# Substitutions in a nanobody against a bacterial DUF1488 protein

The target is a bacterial DUF1488 domain-containing protein. Its binding site combines a helix, neighbouring strands and short loops.

Target sequence: MTTRGFHRTLRGYHDGYRFVLTITSSDHDVFSYTAAVDGTEVELRPEGLIRSKSDAMQLGMAAVERHVAGLASRR

Starting nanobody: DVQLQASGGGSVQAGGSLRLSCVASQNISSFDIMGWYRQVPGSQRERVALIFGDDAFIAGSVEGRFTISRDNAKNSIYLQMNNLKPEDSAVYYCRAFGQRSYWGQGTQVTVSS

Every structure and binding outcome here is computed, with nothing measured. Numbering runs sequentially along each chain and follows no antibody scheme.

The target offers a nonpolar patch of Leu10, Phe19, Met57 and Met61, bordered by charged residues including Arg8, Asp15, Lys53 and Glu65. The starting binder covers the patch with Ile33 in its CDR1 loop, Leu50, Phe52 and Phe57 in CDR2, and Phe97 in CDR3. Its Asp55 pairs with target Arg8, while its Arg95 and framework Arg47 pair with target Glu65.

Each variant is compared with its parent, the best design so far. Residues belong to the binder unless marked as the target's.

## Phe57 to Val, Gly98 to Phe

Does this variant weaken or strengthen the predicted association? It weakens it, so the parent stays. Phe57 lies against target Leu10, Ile23, Lys53, Ser54 and Met57, while Gly98 grazes target Tyr13. The variant cannot be placed reliably. Valine may be too short to bridge strand and helix, though the added ring at 98 could also matter.

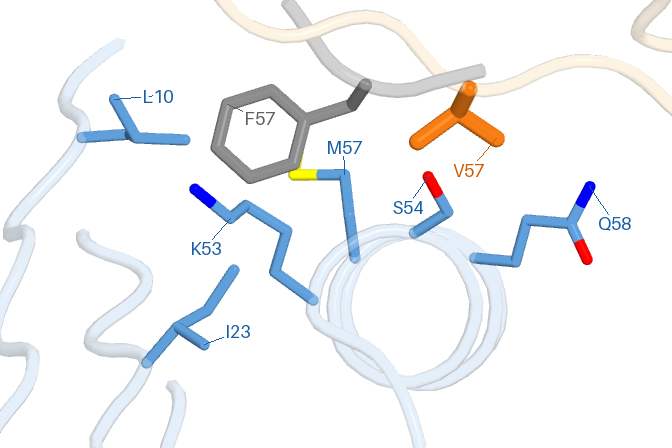
Phe57 to Val near target Leu10, Ile23 and Met57, with the old side chain gray, the new one orange and target residues blue. Here and below, any dashes link polar atoms that lie close in one sampled model; the discussion ignores those that don't recur across predictions.

## Phe52 to His, Phe57 to Met

Is this pair a gain or a loss for predicted binding? Seemingly a loss, and it is dropped. Both parent rings rest on target Leu10. No dependable pose emerges, but polar histidine and flexible methionine plausibly cover that leucine less well.

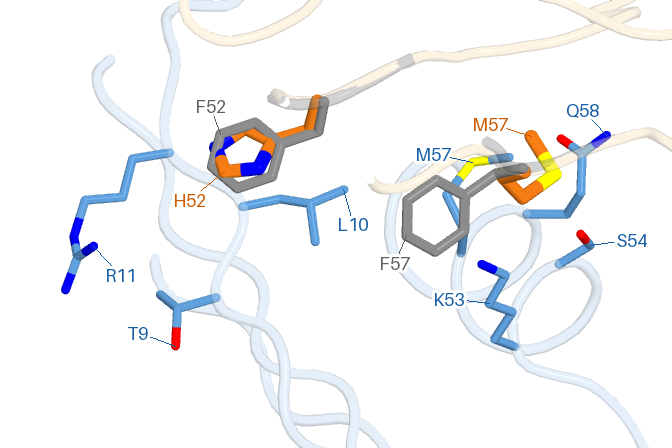
Phe52 to His and Phe57 to Met, laid onto the parent's pose near target Leu10 and Met57.

## Phe52 to Tyr, Ser101 to Trp

Are these substitutions positive, negative or null for predicted affinity? Negative, most likely, so neither is kept. Ser101 hydrogen-bonds to target Asp15, a job that bulky tryptophan may do poorly, and tyrosine adds a hydroxyl to the ring on target Leu10. With the variant's placement uncertain, either could be responsible.

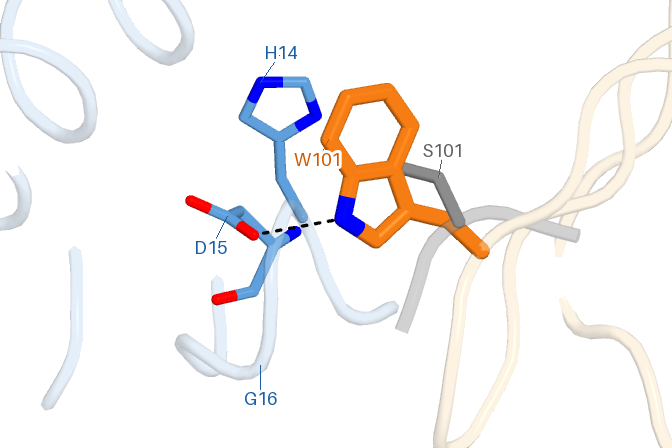
Ser101 to Trp beside target His14, Asp15 and Gly16.

## Ile33 to Ala, Asp55 to Ser

Which is expected to bind more tightly, this variant or the parent? The parent, which stays. Its Ile33 touches target Leu10 and Phe19, and its Asp55 forms a salt bridge with target Arg8. The new contacts are unresolved, but alanine offers less nonpolar surface and serine has no charge.

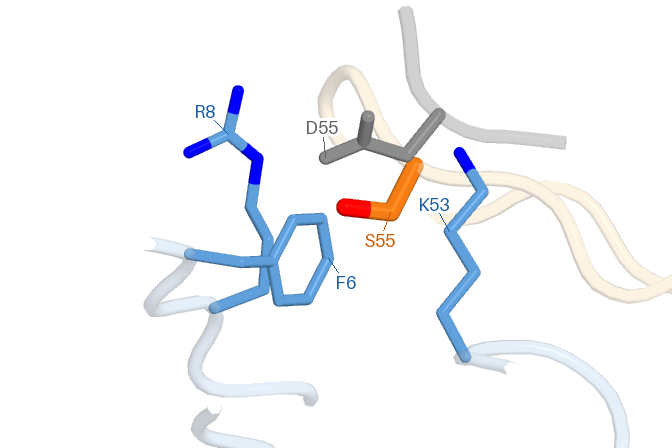
Asp55 to Ser, laid onto the parent's pose near target Phe6, Arg8 and Lys53.

## Leu50 to Lys, Arg95 to His

Do these substitutions reduce predicted affinity? Yes, and both are discarded. Leu50 sits against target Met57, while Arg95 bonds to target His14 and Glu65. Although the variant has no trustworthy pose, lysine might bury a charge, and the shorter, mostly neutral histidine is a poor partner for glutamate.

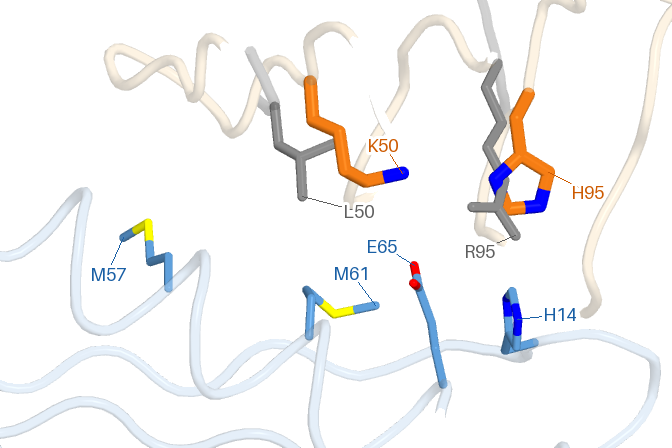
Leu50 to Lys and Arg95 to His with target His14, Met57, Met61 and Glu65.

## Asp32 to Asn, Ala56 to Asp

Does this pair weaken or strengthen the modelled association? It weakens it, leaving the parent in place. Asp32 only brushes target Arg11, as Ala56 does target Lys53 and Ser54. These faint contacts do not explain the result, and the variant's own pose is uncertain.

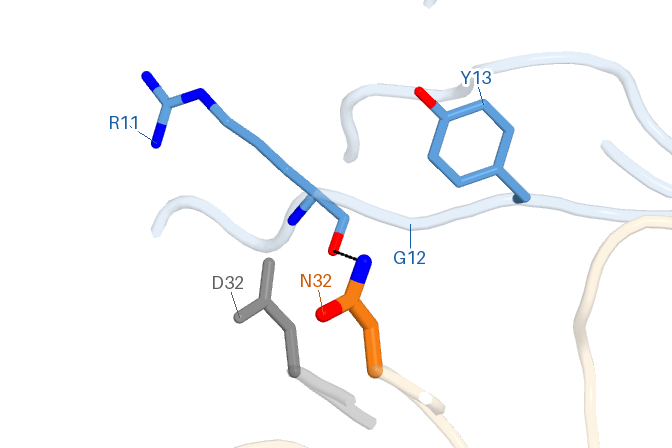
Asp32 to Asn near target Arg11, Gly12 and Tyr13.

## Asp55 to Glu, Phe57 to Leu, Phe97 to Leu

Is this variant a gain or a loss for computed binding? Seemingly a loss, so it is set aside. Glutamate preserves the charge facing target Arg8, but the leucines replace the broadly engaged ring at 57 and the ring on target Met61. Reduced nonpolar coverage is a possible cause, with no reliable pose to confirm it.

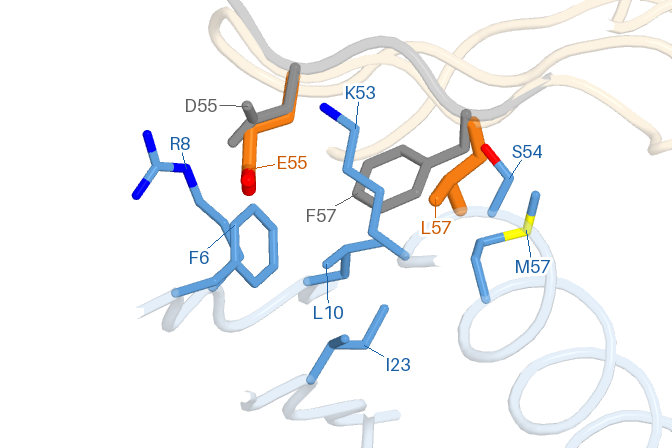
Phe57 to Leu and Asp55 to Glu, laid onto the parent's pose near target Arg8, Leu10 and Met57.

## Leu50 to Phe, Ile58 to Pro

Is this pair positive, negative or null for predicted affinity? Positive, most likely, and the variant becomes the parent. Phe50 keeps leucine's contact with target Met57 and also reaches target Met61. Proline, which has no backbone NH, gives up the backbone hydrogen bond from Ile58 to target Ser54 and only skims the helix.

Elsewhere, Ser101 gains a hydrogen bond to the backbone of target Tyr13. Arg95 loses its salt bridge, Asp55 its packing against target Arg8, and Phe57 its contact with target Ile23. Wider methionine coverage or a stiffer CDR2 may outweigh these losses.

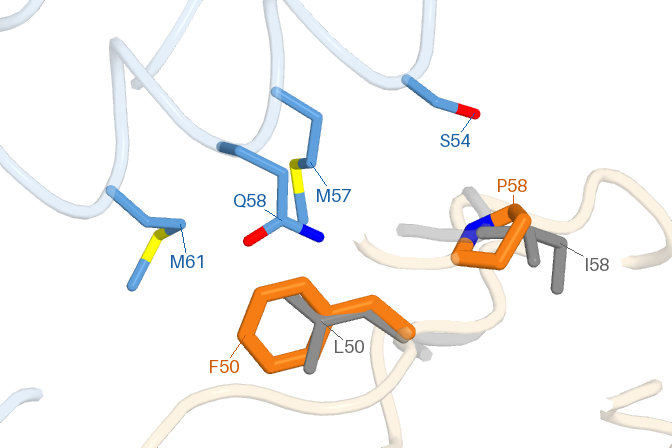
Leu50 to Phe and Ile58 to Pro against target Ser54, Met57, Gln58 and Met61.

## Phe50 to Leu, Phe97 to Met

Which is predicted to bind more tightly, this variant or the parent? The variant, by a wide margin, and both substitutions carry forward. The restored Leu50 touches target Met57 and Met61, so reaching both needs no ring. Met97 retains the contact with target Phe19, loses that with target Met61, and forms a backbone-to-backbone hydrogen bond with target Tyr13.

Ser101 loses its own bond to that tyrosine, while Arg47 gains contacts with target Met61 and the backbone of target Gln58. The binder may be seating itself better overall, though neither substitution can take sole credit.

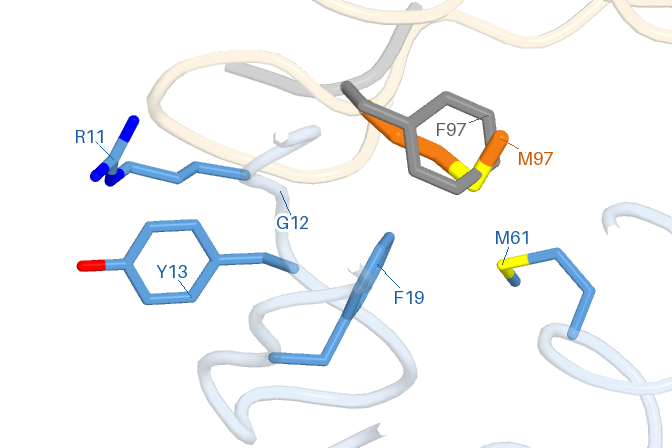
Phe97 to Met among target Tyr13, Phe19 and Met61.

## Pro58 to Leu, Arg95 to Ser, Ser101 to Ile

Does this combination reduce predicted affinity? Yes, sharply, and the parent stays. Arg95 hydrogen-bonds to target His14, Ser101 rests on target Tyr13, and Pro58 hardly meets the helix. The variant lacks a credible pose. Losing arginine's reach or proline's rigidity could contribute, as could crowding at 101.

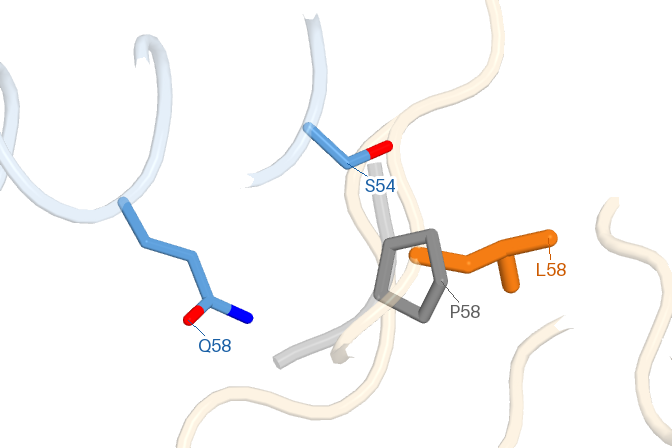
Pro58 to Leu beside target Ser54 and Gln58.

## Leu50 to Ala, Asp55 to Glu, Phe57 to Met

Does this variant weaken or strengthen the predicted association? It weakens it greatly and is dropped. Glutamate retains the charge that pairs with target Arg8 and Lys53. Suspicion therefore falls more on trimming Leu50 and removing the Phe57 ring, which both cover target Met57, although the new contacts cannot be established.

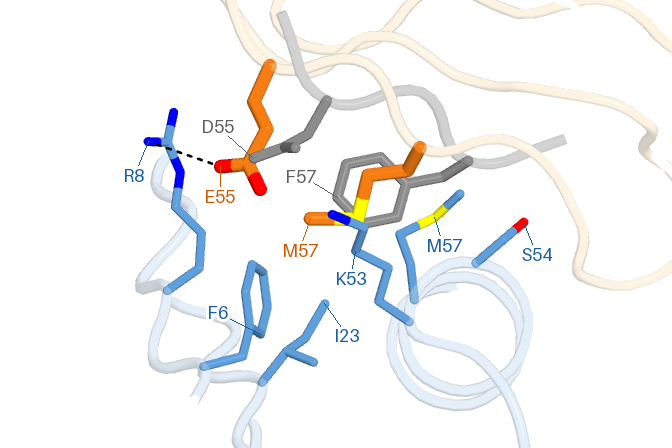
Phe57 to Met and Asp55 to Glu near target Phe6, Arg8, Lys53 and Met57.

## Phe52 to Met, Pro58 to Val

Is this pair a gain or a loss for modelled binding? Seemingly a large loss, so neither is kept. Phe52 lies against target Arg8 and Leu10, whereas Pro58 makes little contact. The variant's placement is unclear, but giving up a flat ring and a backbone restraint may loosen CDR2.

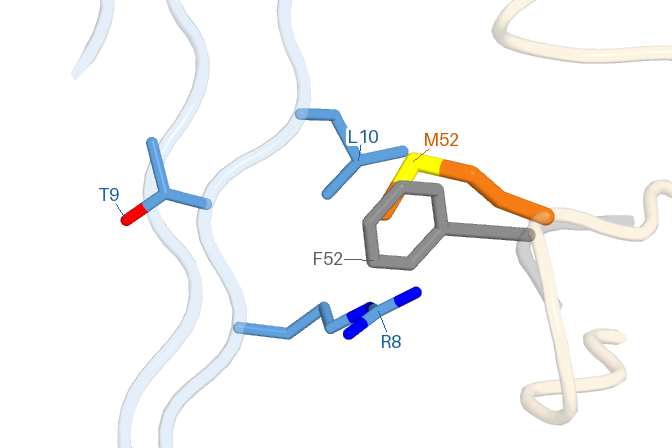
Phe52 to Met beside target Arg8, Thr9 and Leu10.

## Phe31 to Ser, Asp32 to Ile, Asp55 to Glu

Are these substitutions positive, negative or null for computed affinity? Positive, most likely, and all three enter the parent. Glu55 keeps the salt bridges to target Arg8 and Lys53, and its longer side chain also reaches target Phe6. Ile32 gives up aspartate's contact with target Arg11, which Ser31 now grazes where Phe31 had no lasting contact.

In CDR3, Met97 gains packing against target Met61 and Gln99 against target Tyr13, so part of the benefit may be indirect.

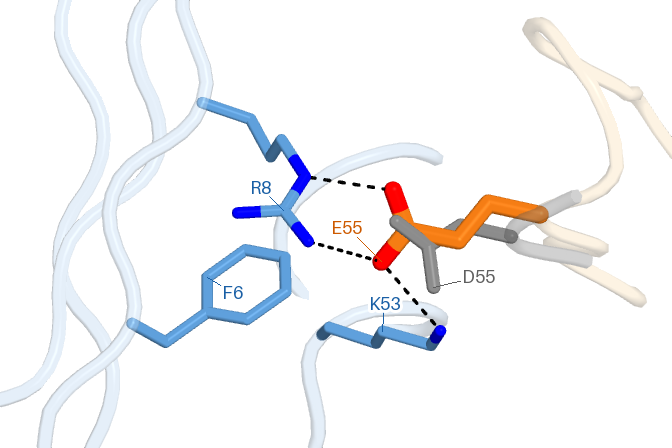
Asp55 to Glu with target Phe6, Arg8 and Lys53.

## Ala56 to His, Pro58 to Leu

Which is expected to bind more tightly, this variant or the parent? The parent, by far, and it stays. Ala56 and Pro58 only skim the helix around target Ser54, so lost contacts explain little. Larger side chains may crowd the helix or reshape CDR2, but no reliable pose shows this.

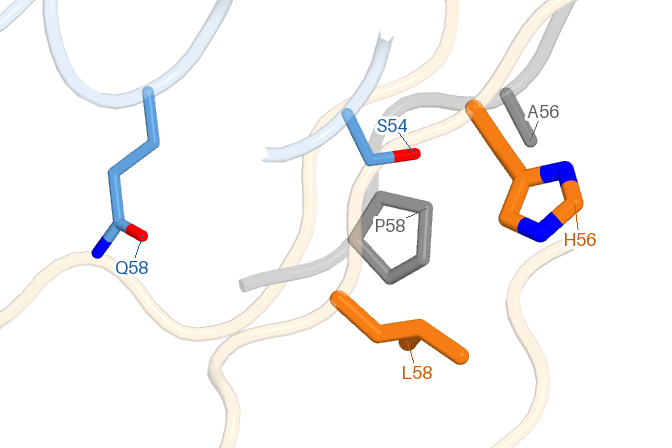
Ala56 to His and Pro58 to Leu near target Ser54 and Gln58.

## Glu55 to Asp, Met97 to Phe

Do these reversions reduce predicted affinity? No, they leave it about the same, and the parent is retained. Asp55 loses touch with target Phe6 but keeps the salt bridges. Phe97 matches methionine's packing against target Phe19 and Met61 and its backbone bond to target Tyr13. That bond therefore does not require methionine, and unless opposing effects cancel, either residue serves at each position.

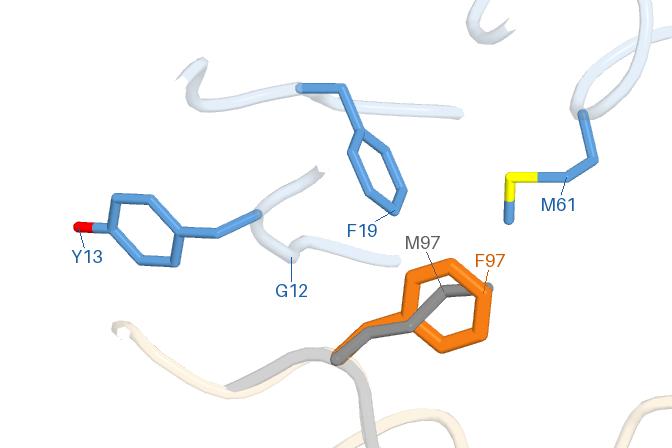
Met97 to Phe among target Tyr13, Phe19 and Met61.

## Arg95 to Thr, Gly98 to Trp, Gln99 to Ser

Does this variant weaken or strengthen the computed association? It weakens it greatly and is discarded. Thr95 loses arginine's hydrogen bond to target His14 and salt bridge to target Glu65. Ser99 barely reaches target Tyr13, where glutamine packed, and Trp98 adds little contact for its size. Met97 also loses its backbone bond to that tyrosine, and a new one from Ser101 apparently cannot make up for the loosened CDR3.

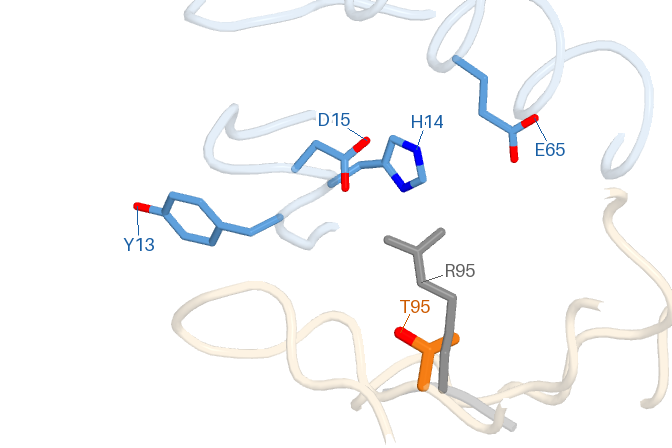
Arg95 to Thr near target His14, Asp15 and Glu65.

## Glu55 to Ser, Met97 to Tyr

Is this pair a gain or a loss for predicted binding? Seemingly a heavy loss, so the parent stands. Ser55 forfeits the salt bridges to target Arg8 and Lys53 and the contact with target Phe6. Tyr97 still covers target Phe19 and Met61 but lacks the backbone bond to target Tyr13. The missing polar links are a likely cause, and either substitution may contribute.

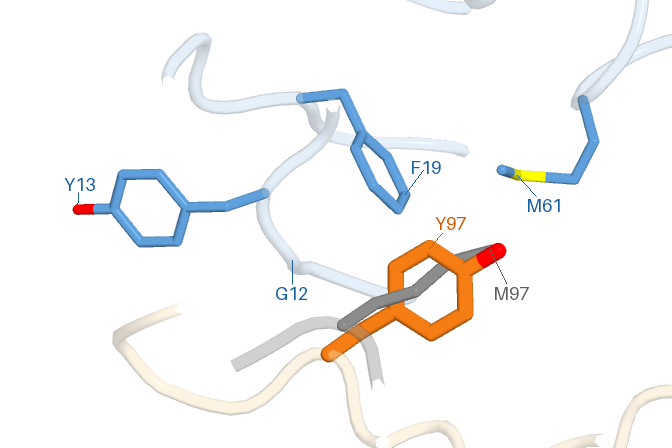
Met97 to Tyr among target Tyr13, Phe19 and Met61.

## Phe57 to Leu, Arg95 to Lys, Gly98 to Arg

Is this combination positive, negative or null for predicted affinity? Strongly negative, most likely, and it is dropped. Phe57 lines the target helix, and Arg95 links target His14 and Glu65. The variant cannot be positioned with confidence, but leucine lacks the ring's breadth and lysine lacks arginine's spread of hydrogen-bond donors. Arg98 also adds bulk and charge near target Tyr13.

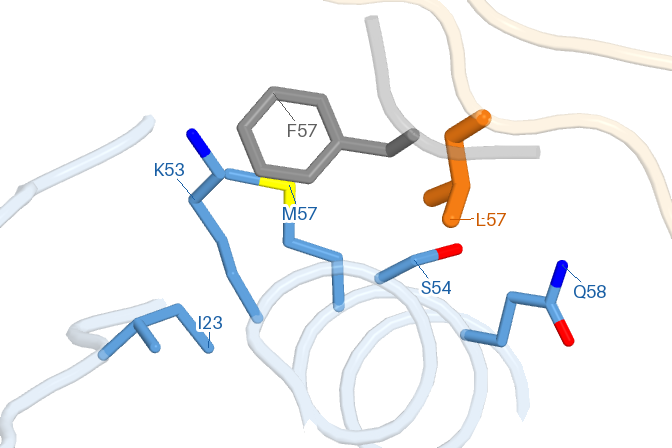
Phe57 to Leu beside target Lys53, Ser54, Met57 and Gln58.

## Ile33 to Pro, Gly98 to His

Which is predicted to bind more tightly, this variant or the parent? The variant, and both substitutions are kept. Pro33 rests on target Gly12, leaving isoleucine's contacts with target Leu10, Phe19 and Met57. Phe52 picks up the latter two, and Glu55 now packs against target Arg8, while Leu50 loses target Met61 and Arg47 loses target Ala62.

His98, like glycine, only brushes target Tyr13. Repacking around Phe52 may explain the gain, but the two substitutions are not tested separately.

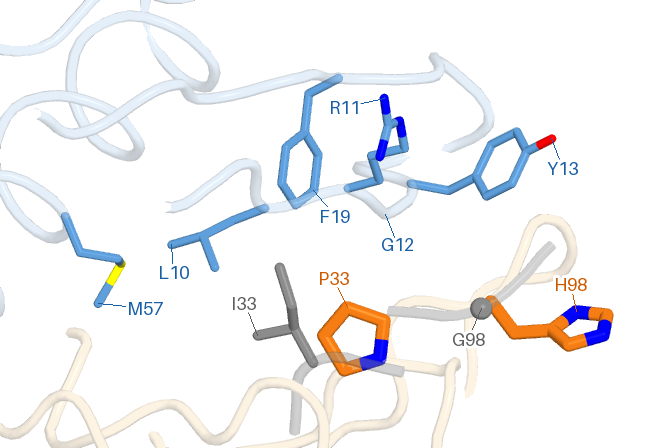
Ile33 to Pro and Gly98 to His with target Leu10, Gly12, Tyr13 and Phe19.

## The resulting design and what the target wants

This last variant is the best overall, with far better predicted binding than the start. It carries Phe31 to Ser, Asp32 to Ile, Ile33 to Pro, Asp55 to Glu, Ile58 to Pro, Phe97 to Met and Gly98 to His.

Final nanobody: DVQLQASGGGSVQAGGSLRLSCVASQNISSSIPMGWYRQVPGSQRERVALIFGDEAFPAGSVEGRFTISRDNAKNSIYLQMNNLKPEDSAVYYCRAMHQRSYWGQGTQVTVSS

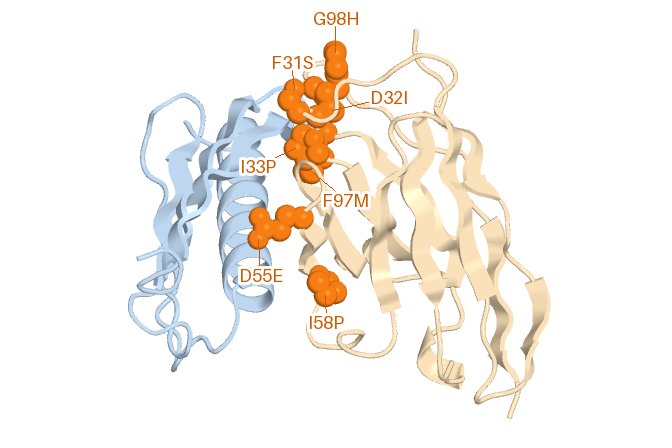
The final complex, with the target pale blue, the binder pale orange and side chains that differ from the start as orange spheres.

The predictions favor a nonpolar centre, with Leu50, Phe52 and Phe57 together covering target Leu10, Phe19 and Met57. Position 97 suits methionine or phenylalanine, lying against target Phe19 and Met61 while its backbone bonds to target Tyr13. Prolines at 33 and 58 accompany gains, perhaps by shaping the loops.

Around that centre, the predictions favor complementary charges. These are an acid at 55 for target Arg8 and Lys53, and arginine at 95 for target His14 and a nearby acid, target Asp15 in the final model. Arg47, never varied, engages target Gln58 and Glu65.

The changes to avoid appear to be replacing Phe52, Phe57, Pro58 or Arg95, neutralizing position 55, enlarging Ala56, and putting a charged or very small side chain at 50. Every variant combines substitutions, so these preferences are inferred from patterns across the predictions.